Engineer: The target is macrophage migration inhibitory factor (MIF), from Eubacteriales. The binder is a 70-residue minibinder.
Target sequence: MPRITVKTNVFLNREKKYRMTLEFKEAIELIPCEKASFVMADFEDEAFMLFGDEAASDPCAAIEVAVIQDAIDKYDKEIFVQVLARMTETVMKYTQIPEDRIFAYYRNSPLWTYKRQDIIGTLVHV
Starting binder: SHMGRVAFLHSLLQDALALTKADPTAQDKEEDVAEIEKGIEILEAVQAGEEFTPENKEYVVEMVKEDVLG

A model of the two together, with the target as the first chain:
């Protein structure tokens, strides 16, 4: 399940972080058969971020979604784009950051462990 | 070992089942639970000596890779 990281220079209290996580889980469920049970979300708010401004004070954010492999090639790419668009909308809703100051992207992670076991090796060799 | 891999996947699906049942925000919880339970049943049958058929391997592997872990 993806690990979702939001980095922003805007403050987010615990209630906002919780509500945003719920909306991120809903966005993930646009992907057919996806289960949100292993979703892990973390937030780096009030970060120092430079994006076109000298004071580093204009609101901005980055959304990273780490996934096990390039499952994007298996499903319709438009669905995966819509997932990031929904997550962007969630960040706009809770931070008021304009959409032209938010990036969202997937990151493929080629090696994963769970309970100190090699997930990918297990799936390949079972 | 083959049975070590089966045991690990069984343990992973048991954890996924527990997380799904405990999650107050899960949509389609009943369907998700049933799918995970089917995977657990397959793995338990294999641990009991039944053949791990290609069809059942595909069901478990694809569910873990794409649906549970993503």
């Amino acid at each position: 399940m993806p690990r979702i990281t939001v980095k922003t220079n805007v403050f987010l209290n615990r209630e906002k972080k919780y509500r945003m996580t719920l909306e991120f889980k809903e966005a993930i469920e646009l992907i057919p058969c996806e289960k949100a049970s292993f979703v892990m979300a973390d937030f780096e708010d009030e970060a120092f971020m430079l994006f076109g401004d000298e004071a580093a004070s204009d609101p901005c954010a980055a959304i990273e979604v780490a996934v096990i492999q390039d499952a994007i090639d298996k499903y319709d790419k438009e669905i995966f784009v819509q997932v990031l668009a929904r997550m962007t909308e969630t960040v706009m809703k809770y931070t008021q950051i304009p959409e032209d100051r938010i990036f969202a992207y997937y990151r493929n992670s080629p090696l994963w462990t769970y309970k100190r076991q090699d997930i990918i090796g297990t799936l390949v060799h079972v | 070992s083959h049975m070590g891999r089966v045991a690990f996947l069984h343990s992973l699906l048991q954890d996924a089942l527990a997380l799904t049942k405990a999650d107050p925000t899960a949509q389609d919880k009943e369907e998700d639970v049933a799918e995970i339970e089917k995977g657990i049943e397959i793995l338990e049958a294999v641990q009991a000596g039944e053949e791990f058929t290609p069809e059942n391997k595909e069901y478990v592997v694809e569910m873990v890779k794409e649906d549970v872990l993503g």
The structures and outcomes discussed here are all computed; no measured affinity backs any of them.

Engineer: The first candidate carries D15E and A16L, neighbours on helix 1. What do the old residues do?

Analyst: In the template, the binder's D15 hydrogen-bonds to the target's Y114, lies against that ring and forms a salt bridge with the target's K115. A16 rests on the target's F38. Predicted binding is essentially unchanged, so the template stays as it is. E15 keeps the salt bridge but trades its Y114 contacts for F38, which L16 also touches. Retaining the negative charge beside K115 may be why little changes.

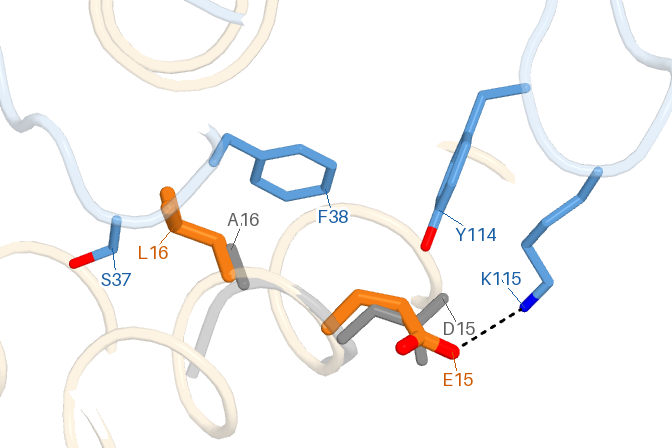
Close-up of D15E and A16L, with the old side chains in gray, the new ones in orange and the target's S37, F38, Y114 and K115 in blue. In every panel, a dashed line is a polar contact in that particular model; the text counts only contacts that most of the models share.

Engineer: Next, F52L in a loop and K57R on helix 3. What is near them?

Analyst: Both sit by the target's V126, near its C-terminus. F52 only grazes it, while K57 lies against it. This candidate is superior by the score, and both mutations enter the template. L52 now makes proper contact with V126, and the R57 side chain hydrogen-bonds to the backbone of the target's L123, V124 and V126. Arginine keeps lysine's positive charge and offers more hydrogen-bonding groups, a plausible source of the gain, though the two mutations aren't separated.

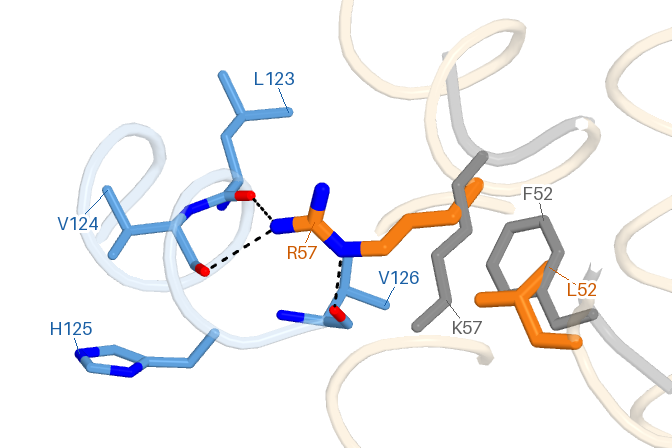
Close-up of K57R and F52L beside the target's L123, V124, H125 and V126.

Engineer: Then F8A with D15I, both on helix 1. What is at stake?

Analyst: F8 reaches the target's Y114, Q117, I119 and T122. D15 still has its hydrogen bond to Y114 and its salt bridge with K115. Predicted affinity falls steeply, and the template is kept. A8 is left with only marginal contact to Y114 and Q117; I15 touches Y114 but can't pair with K115. The likely cost is lost hydrophobic surface, lost charge pairing or both, since the mutations come together.

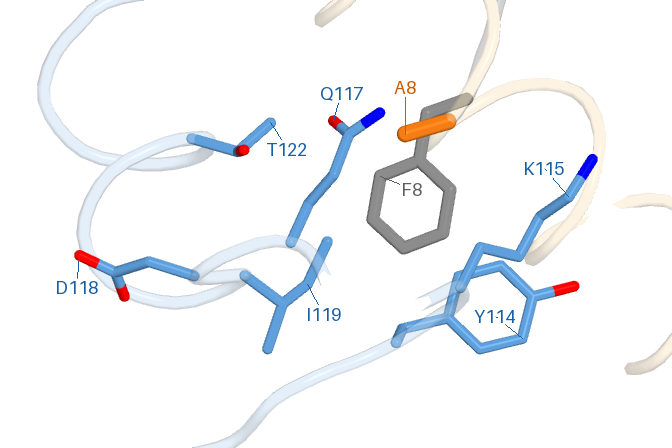
Close-up of F8A beside the target's Y114, K115, Q117, D118, I119 and T122.

Engineer: How about L9Y on helix 1 with L52G in the loop?

Analyst: L9 sits against the target's T122 and V126, and L52 also covers V126. The candidate underperforms in silico by a wide margin and is dropped. The model no longer places the binder reliably, so there are no new contacts to interpret. Tyrosine is bulkier and more polar than leucine, and glycine has no side chain to cover V126; either could contribute.

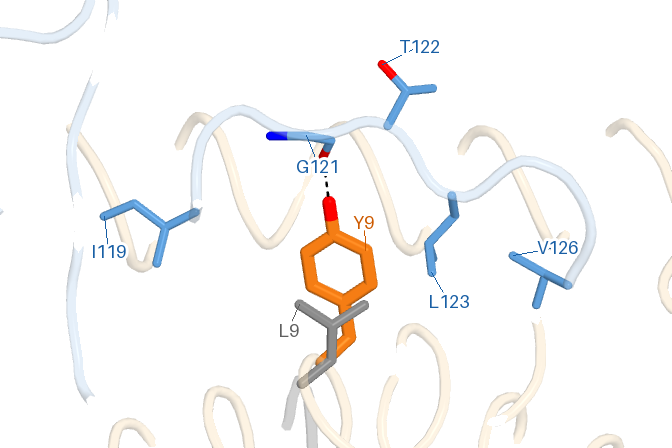
Close-up of L9Y beside the target's I119, G121, T122, L123 and V126.

Engineer: Would aromatic residues fare differently in L9F plus L12Y?

Analyst: L9 has the same T122 and V126 contacts, and L12, one helical turn along, rests on the target's Y114. There is a large predicted loss, and the template doesn't change. Again the binding pose is uncertain, so the contacts can't explain the result. Both new side chains are larger than leucine, and crowding is a possible cause, but neither mutation is tested alone.

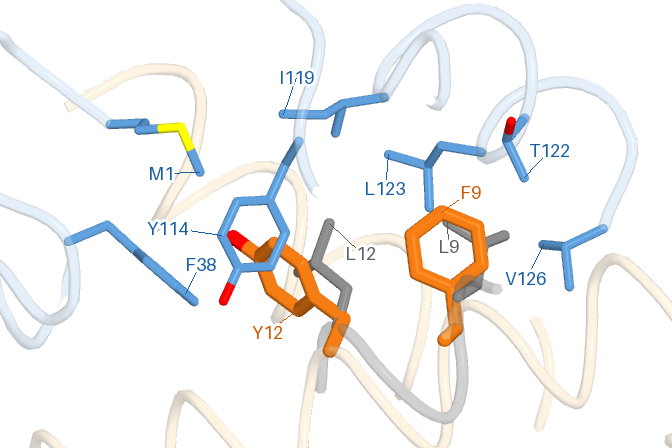
Close-up of L9F and L12Y beside the target's M1, F38, Y114, I119, T122, L123 and V126.

Engineer: Now Q27R in a loop and D67N on helix 3.

Analyst: Q27 has only a fleeting contact with the target's E29. D67 touches the target's C33 and shares a backbone-to-backbone hydrogen bond with its K35. Predicted binding is improved, and both mutations are carried forward. R27 hydrogen-bonds to E29 through its own backbone, while N67 rests on K35. Elsewhere, the binder's D32 and E62 gain salt bridges with the target's K35 and K74, but E35 loses its salt bridge with K35. A positive residue near the acidic E29 is a reasonable match, though the pair's gain can't be assigned to it alone.

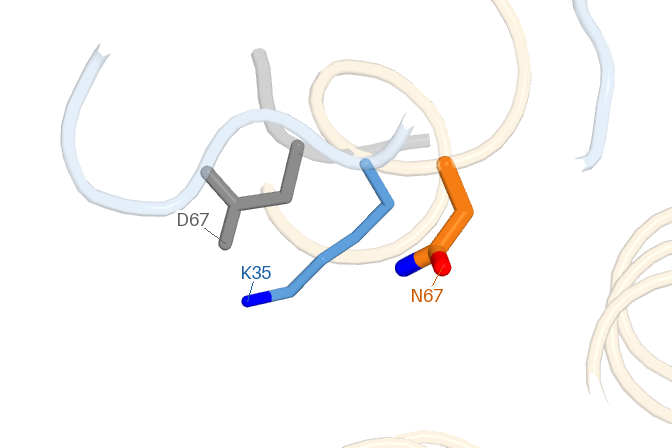
Close-up of D67N beside the target's K35, with the old binder laid onto the new pose.

Engineer: Position 8 returns in F8V, joined by V68I on helix 3.

Analyst: In the current template, F8 covers the target's Q117, I119 and T122. V68 touches F38 and has a backbone-to-backbone hydrogen bond with M1. This candidate is inferior by the score, so neither mutation is kept. V8 retains Q117 and T122 but loses I119, whereas I68 keeps both contacts of the old valine. The smaller side chain at position 8 probably covers less of the target, although D15 also loses its hydrogen bond to Y114.

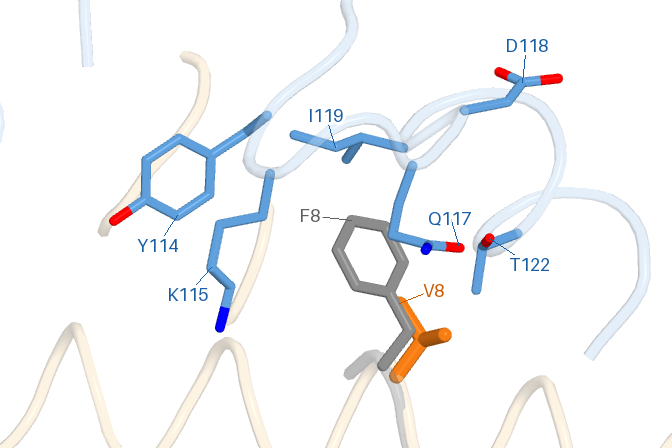
Close-up of F8V beside the target's Y114, K115, Q117, D118, I119 and T122.

Engineer: And a larger aliphatic residue there, F8L, with D23L in the loop after helix 1?

Analyst: F8 has the contacts just described. D23 forms a salt bridge with the target's K25 and a hydrogen bond to its S37. Predicted affinity drops heavily, and the template stands. L8 also misses I119, and L23 has no lasting contact with the target. Leucine can't replace aspartate's charge beside K25, a likely part of the loss, with the share due to F8L unknown.

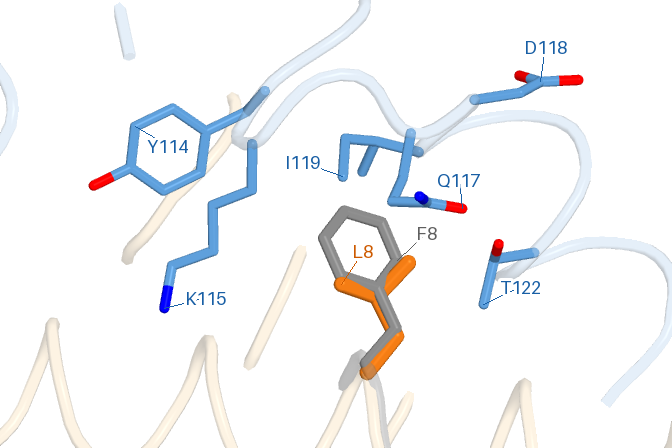
Close-up of F8L beside the target's Y114, K115, Q117, D118, I119 and T122.

Engineer: H2F, near the start of helix 1, comes with M63K on helix 3. Do the old residues touch anything?

Analyst: Neither H2 nor M63 has a lasting contact with the target. The candidate outperforms the template in silico, and F2 and K63 join it. F2 now lies against the target's V126; K63 still touches nothing there. The new hydrophobic contact is the likelier explanation, but the contacts don't show what M63K contributes.

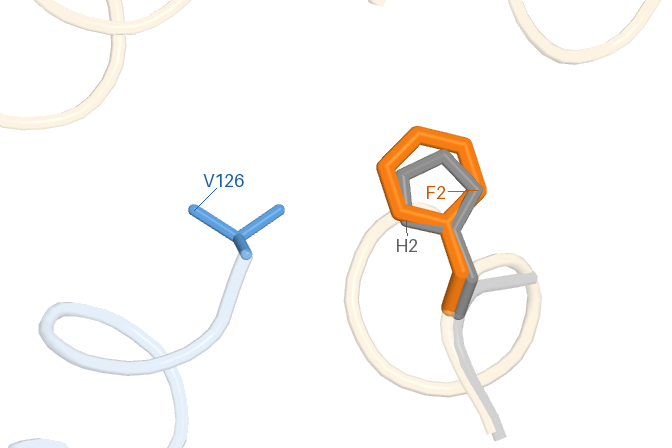
Close-up of H2F beside the target's V126.

Engineer: At the C-terminal end, the next candidate has L69W and G70H.

Analyst: L69 nestles against the target's I68, W112 and I119 and has a backbone-to-backbone hydrogen bond with M1. G70 has one with I68. Predicted binding is reduced, and the template is retained. W69 adds contacts with I120 and L123, and H70 hydrogen-bonds to E34 and touches A71 and Y75. Yet both backbone hydrogen bonds disappear, as do the salt bridges from the binder's K65 to D70 and E66 to K74. Those losses may outweigh the added surface.

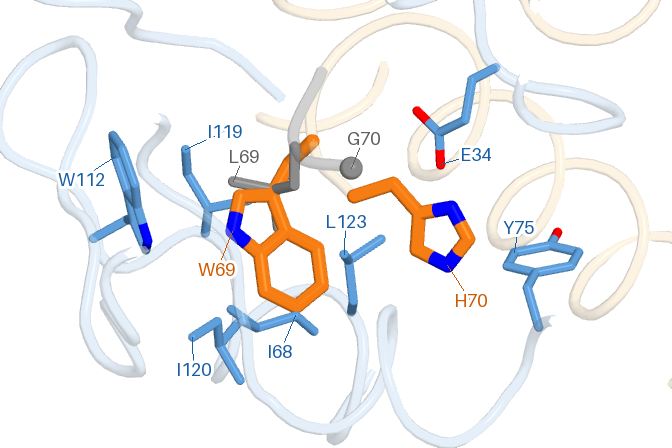
Close-up of L69W and G70H beside the target's E34, I68, Y75, W112, I119, I120 and L123.

Engineer: What about polar F8S with R27H?

Analyst: F8 again spans the target's Y114, Q117, I119 and T122, and R27 has its backbone hydrogen bond to E29. A severe predicted loss follows, and both mutations are rejected. S8 hydrogen-bonds to Q117 but loses the other contacts; H27 rests on E26 and E29 without the backbone hydrogen bond. One polar contact probably can't repay the buried aromatic surface, though R27H may add to the damage.

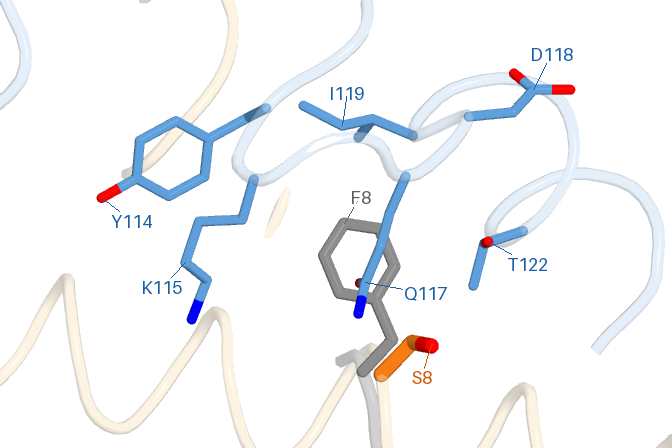
Close-up of F8S beside the target's Y114, K115, Q117, D118, I119 and T122.

Engineer: Two basic residues change next, R5K on helix 1 and R57Y on helix 3.

Analyst: R5 lies along the target's T122, H125 and V126. R57 rests on V126 and hydrogen-bonds to the backbone of L123, V124 and V126. The candidate is far inferior by the score, and the template keeps both arginines. K5 loses V126 but gains a hydrogen bond to the H125 backbone. Y57 keeps V126 and only the L123 hydrogen bond. Tyrosine has neither arginine's charge nor its several hydrogen-bonding groups, which may account for part of the fall.

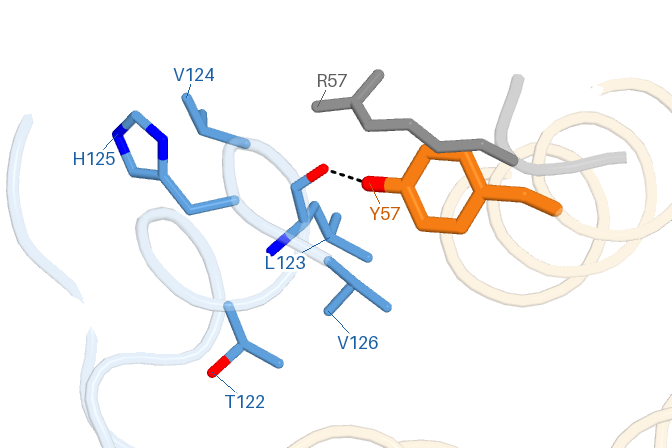
Close-up of R57Y beside the target's T122, L123, V124, H125 and V126.

Engineer: L12R and E66I alter charge on helices 1 and 3. What do they replace?

Analyst: L12 rests on the target's Y114. E66 touches C33, shares a backbone-to-backbone hydrogen bond with K35 and forms a salt bridge with K74. Predicted affinity falls sharply, and the template is untouched. R12 sits close to K115, and I66 contacts C33 and K35 but gives up the K74 salt bridge. Like charges at one site and a lost charge pair at the other both look unfavorable.

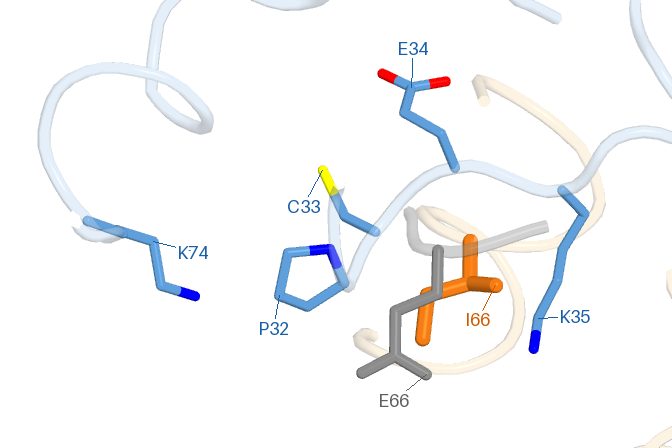
Close-up of E66I beside the target's P32, C33, E34, K35 and K74.

Engineer: Does phenylalanine suit position 69? The candidate is L69F, with F8L again.

Analyst: L69 has its I68, W112 and I119 contacts and the backbone hydrogen bond with M1; F8 covers its usual four residues. The result is another large predicted loss, and the template remains. F69 adds L123 but loses the M1 hydrogen bond, while L8 gives up Y114 and I119. Reduced coverage at position 8 fits the result, but the effect of L69F can't be isolated.

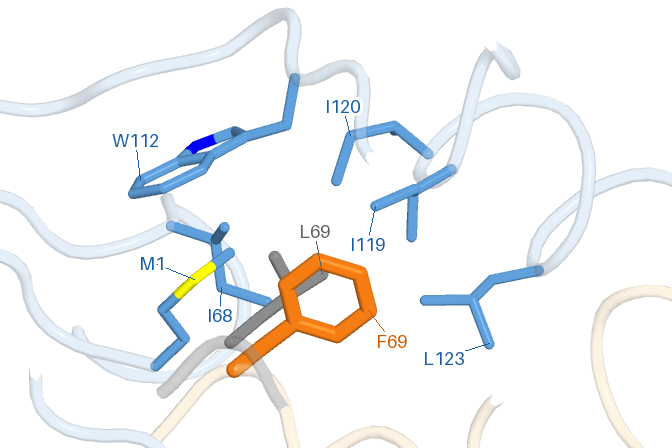
Close-up of L69F beside the target's M1, I68, W112, I119, I120 and L123.

Engineer: Now two valines on helix 1, F8V and L12V.

Analyst: F8 contacts Y114, Q117, I119 and T122, and L12 shares the Y114 ring. In silico, the candidate underperforms badly, so the template holds. V8 reaches only Q117 and T122; V12 still touches Y114. Both side chains are smaller, and the thinner hydrophobic cover is a likely cause.

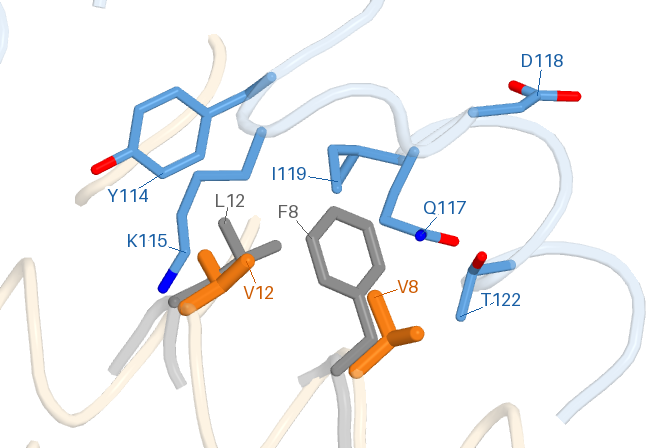
Close-up of F8V and L12V beside the target's Y114, K115, Q117, D118, I119 and T122.

Engineer: And F2H, which restores the original histidine, with L69R?

Analyst: F2 rests on V126, and L69 has the contacts already given. There is a predicted loss, plain but not among the steepest, and the template survives. H2 has no lasting contact. R69 keeps the M1 hydrogen bond and I68 but exchanges W112 and I119 for I120 and L123. Placing a charge in this largely hydrophobic pocket is probably unfavorable, while losing F2 may also count.

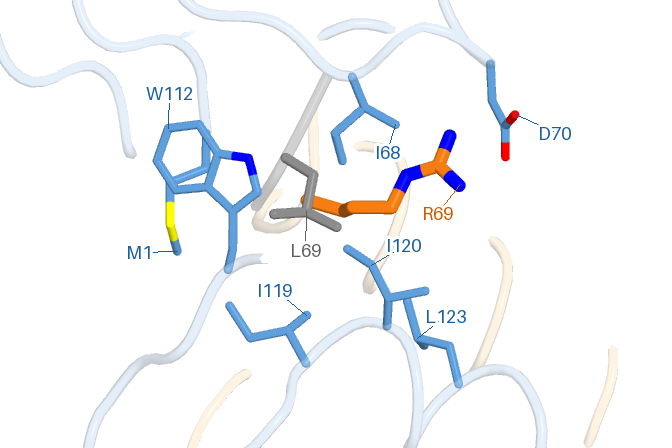
Close-up of L69R beside the target's M1, I68, D70, W112, I119, I120 and L123.

Engineer: Which design is best overall?

Analyst: The template as it now stands, with H2F, Q27R, F52L, K57R, M63K and D67N. Its predicted binding is far better than the starting design's, and its modelled interface is confident.
Final binder: SFMGRVAFLHSLLQDALALTKADPTARDKEEDVAEIEKGIEILEAVQAGEELTPENREYVVEKVKENVLG

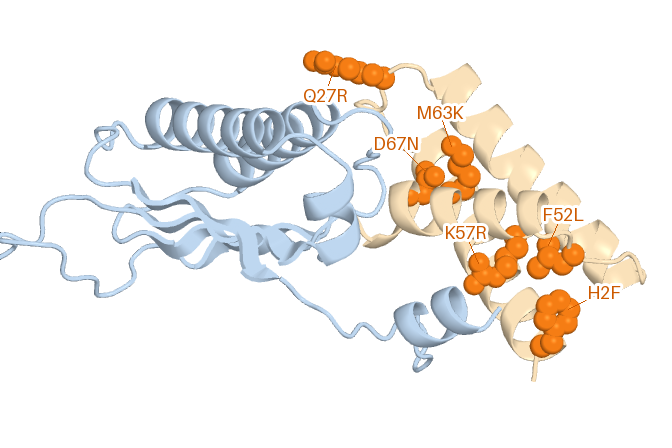
The whole final complex, with the target in pale blue, the binder in pale orange and the side chains that differ from the start as orange spheres.

Engineer: So what does this target want from a binder?

Analyst: The predictions favor a hydrophobic face on helix 1. Position 8 wants phenylalanine over Y114, Q117, I119 and T122: alanine, valine, leucine and serine all appear in losing candidates, always with a second mutation. Leucine is favored at 9 and 12, where the larger, smaller or charged replacements tried also lose in pairs. F2 adds cover on V126.

On helix 3, arginine at 57 suits the exposed backbone of L123, V124 and V126. Leucine at 69 suits the pocket of I68, W112 and I119; tryptophan, phenylalanine and arginine don't improve on it in the pairs tried.

The target's lysines favor acidic partners: D15 for K115, D23 for K25 and E66 for K74. Glutamate also seems tolerated at 15. That isn't a rule for every acid, since D67N belongs to an improved pair. Near E29, arginine at 27 is favored, with the same doubt about its share.

What to avoid, then, is trimming F8, putting positive charge beside K115, or swapping the paired acids for hydrophobic residues. Extra contacts alone are no guarantee either, as L69W with G70H shows.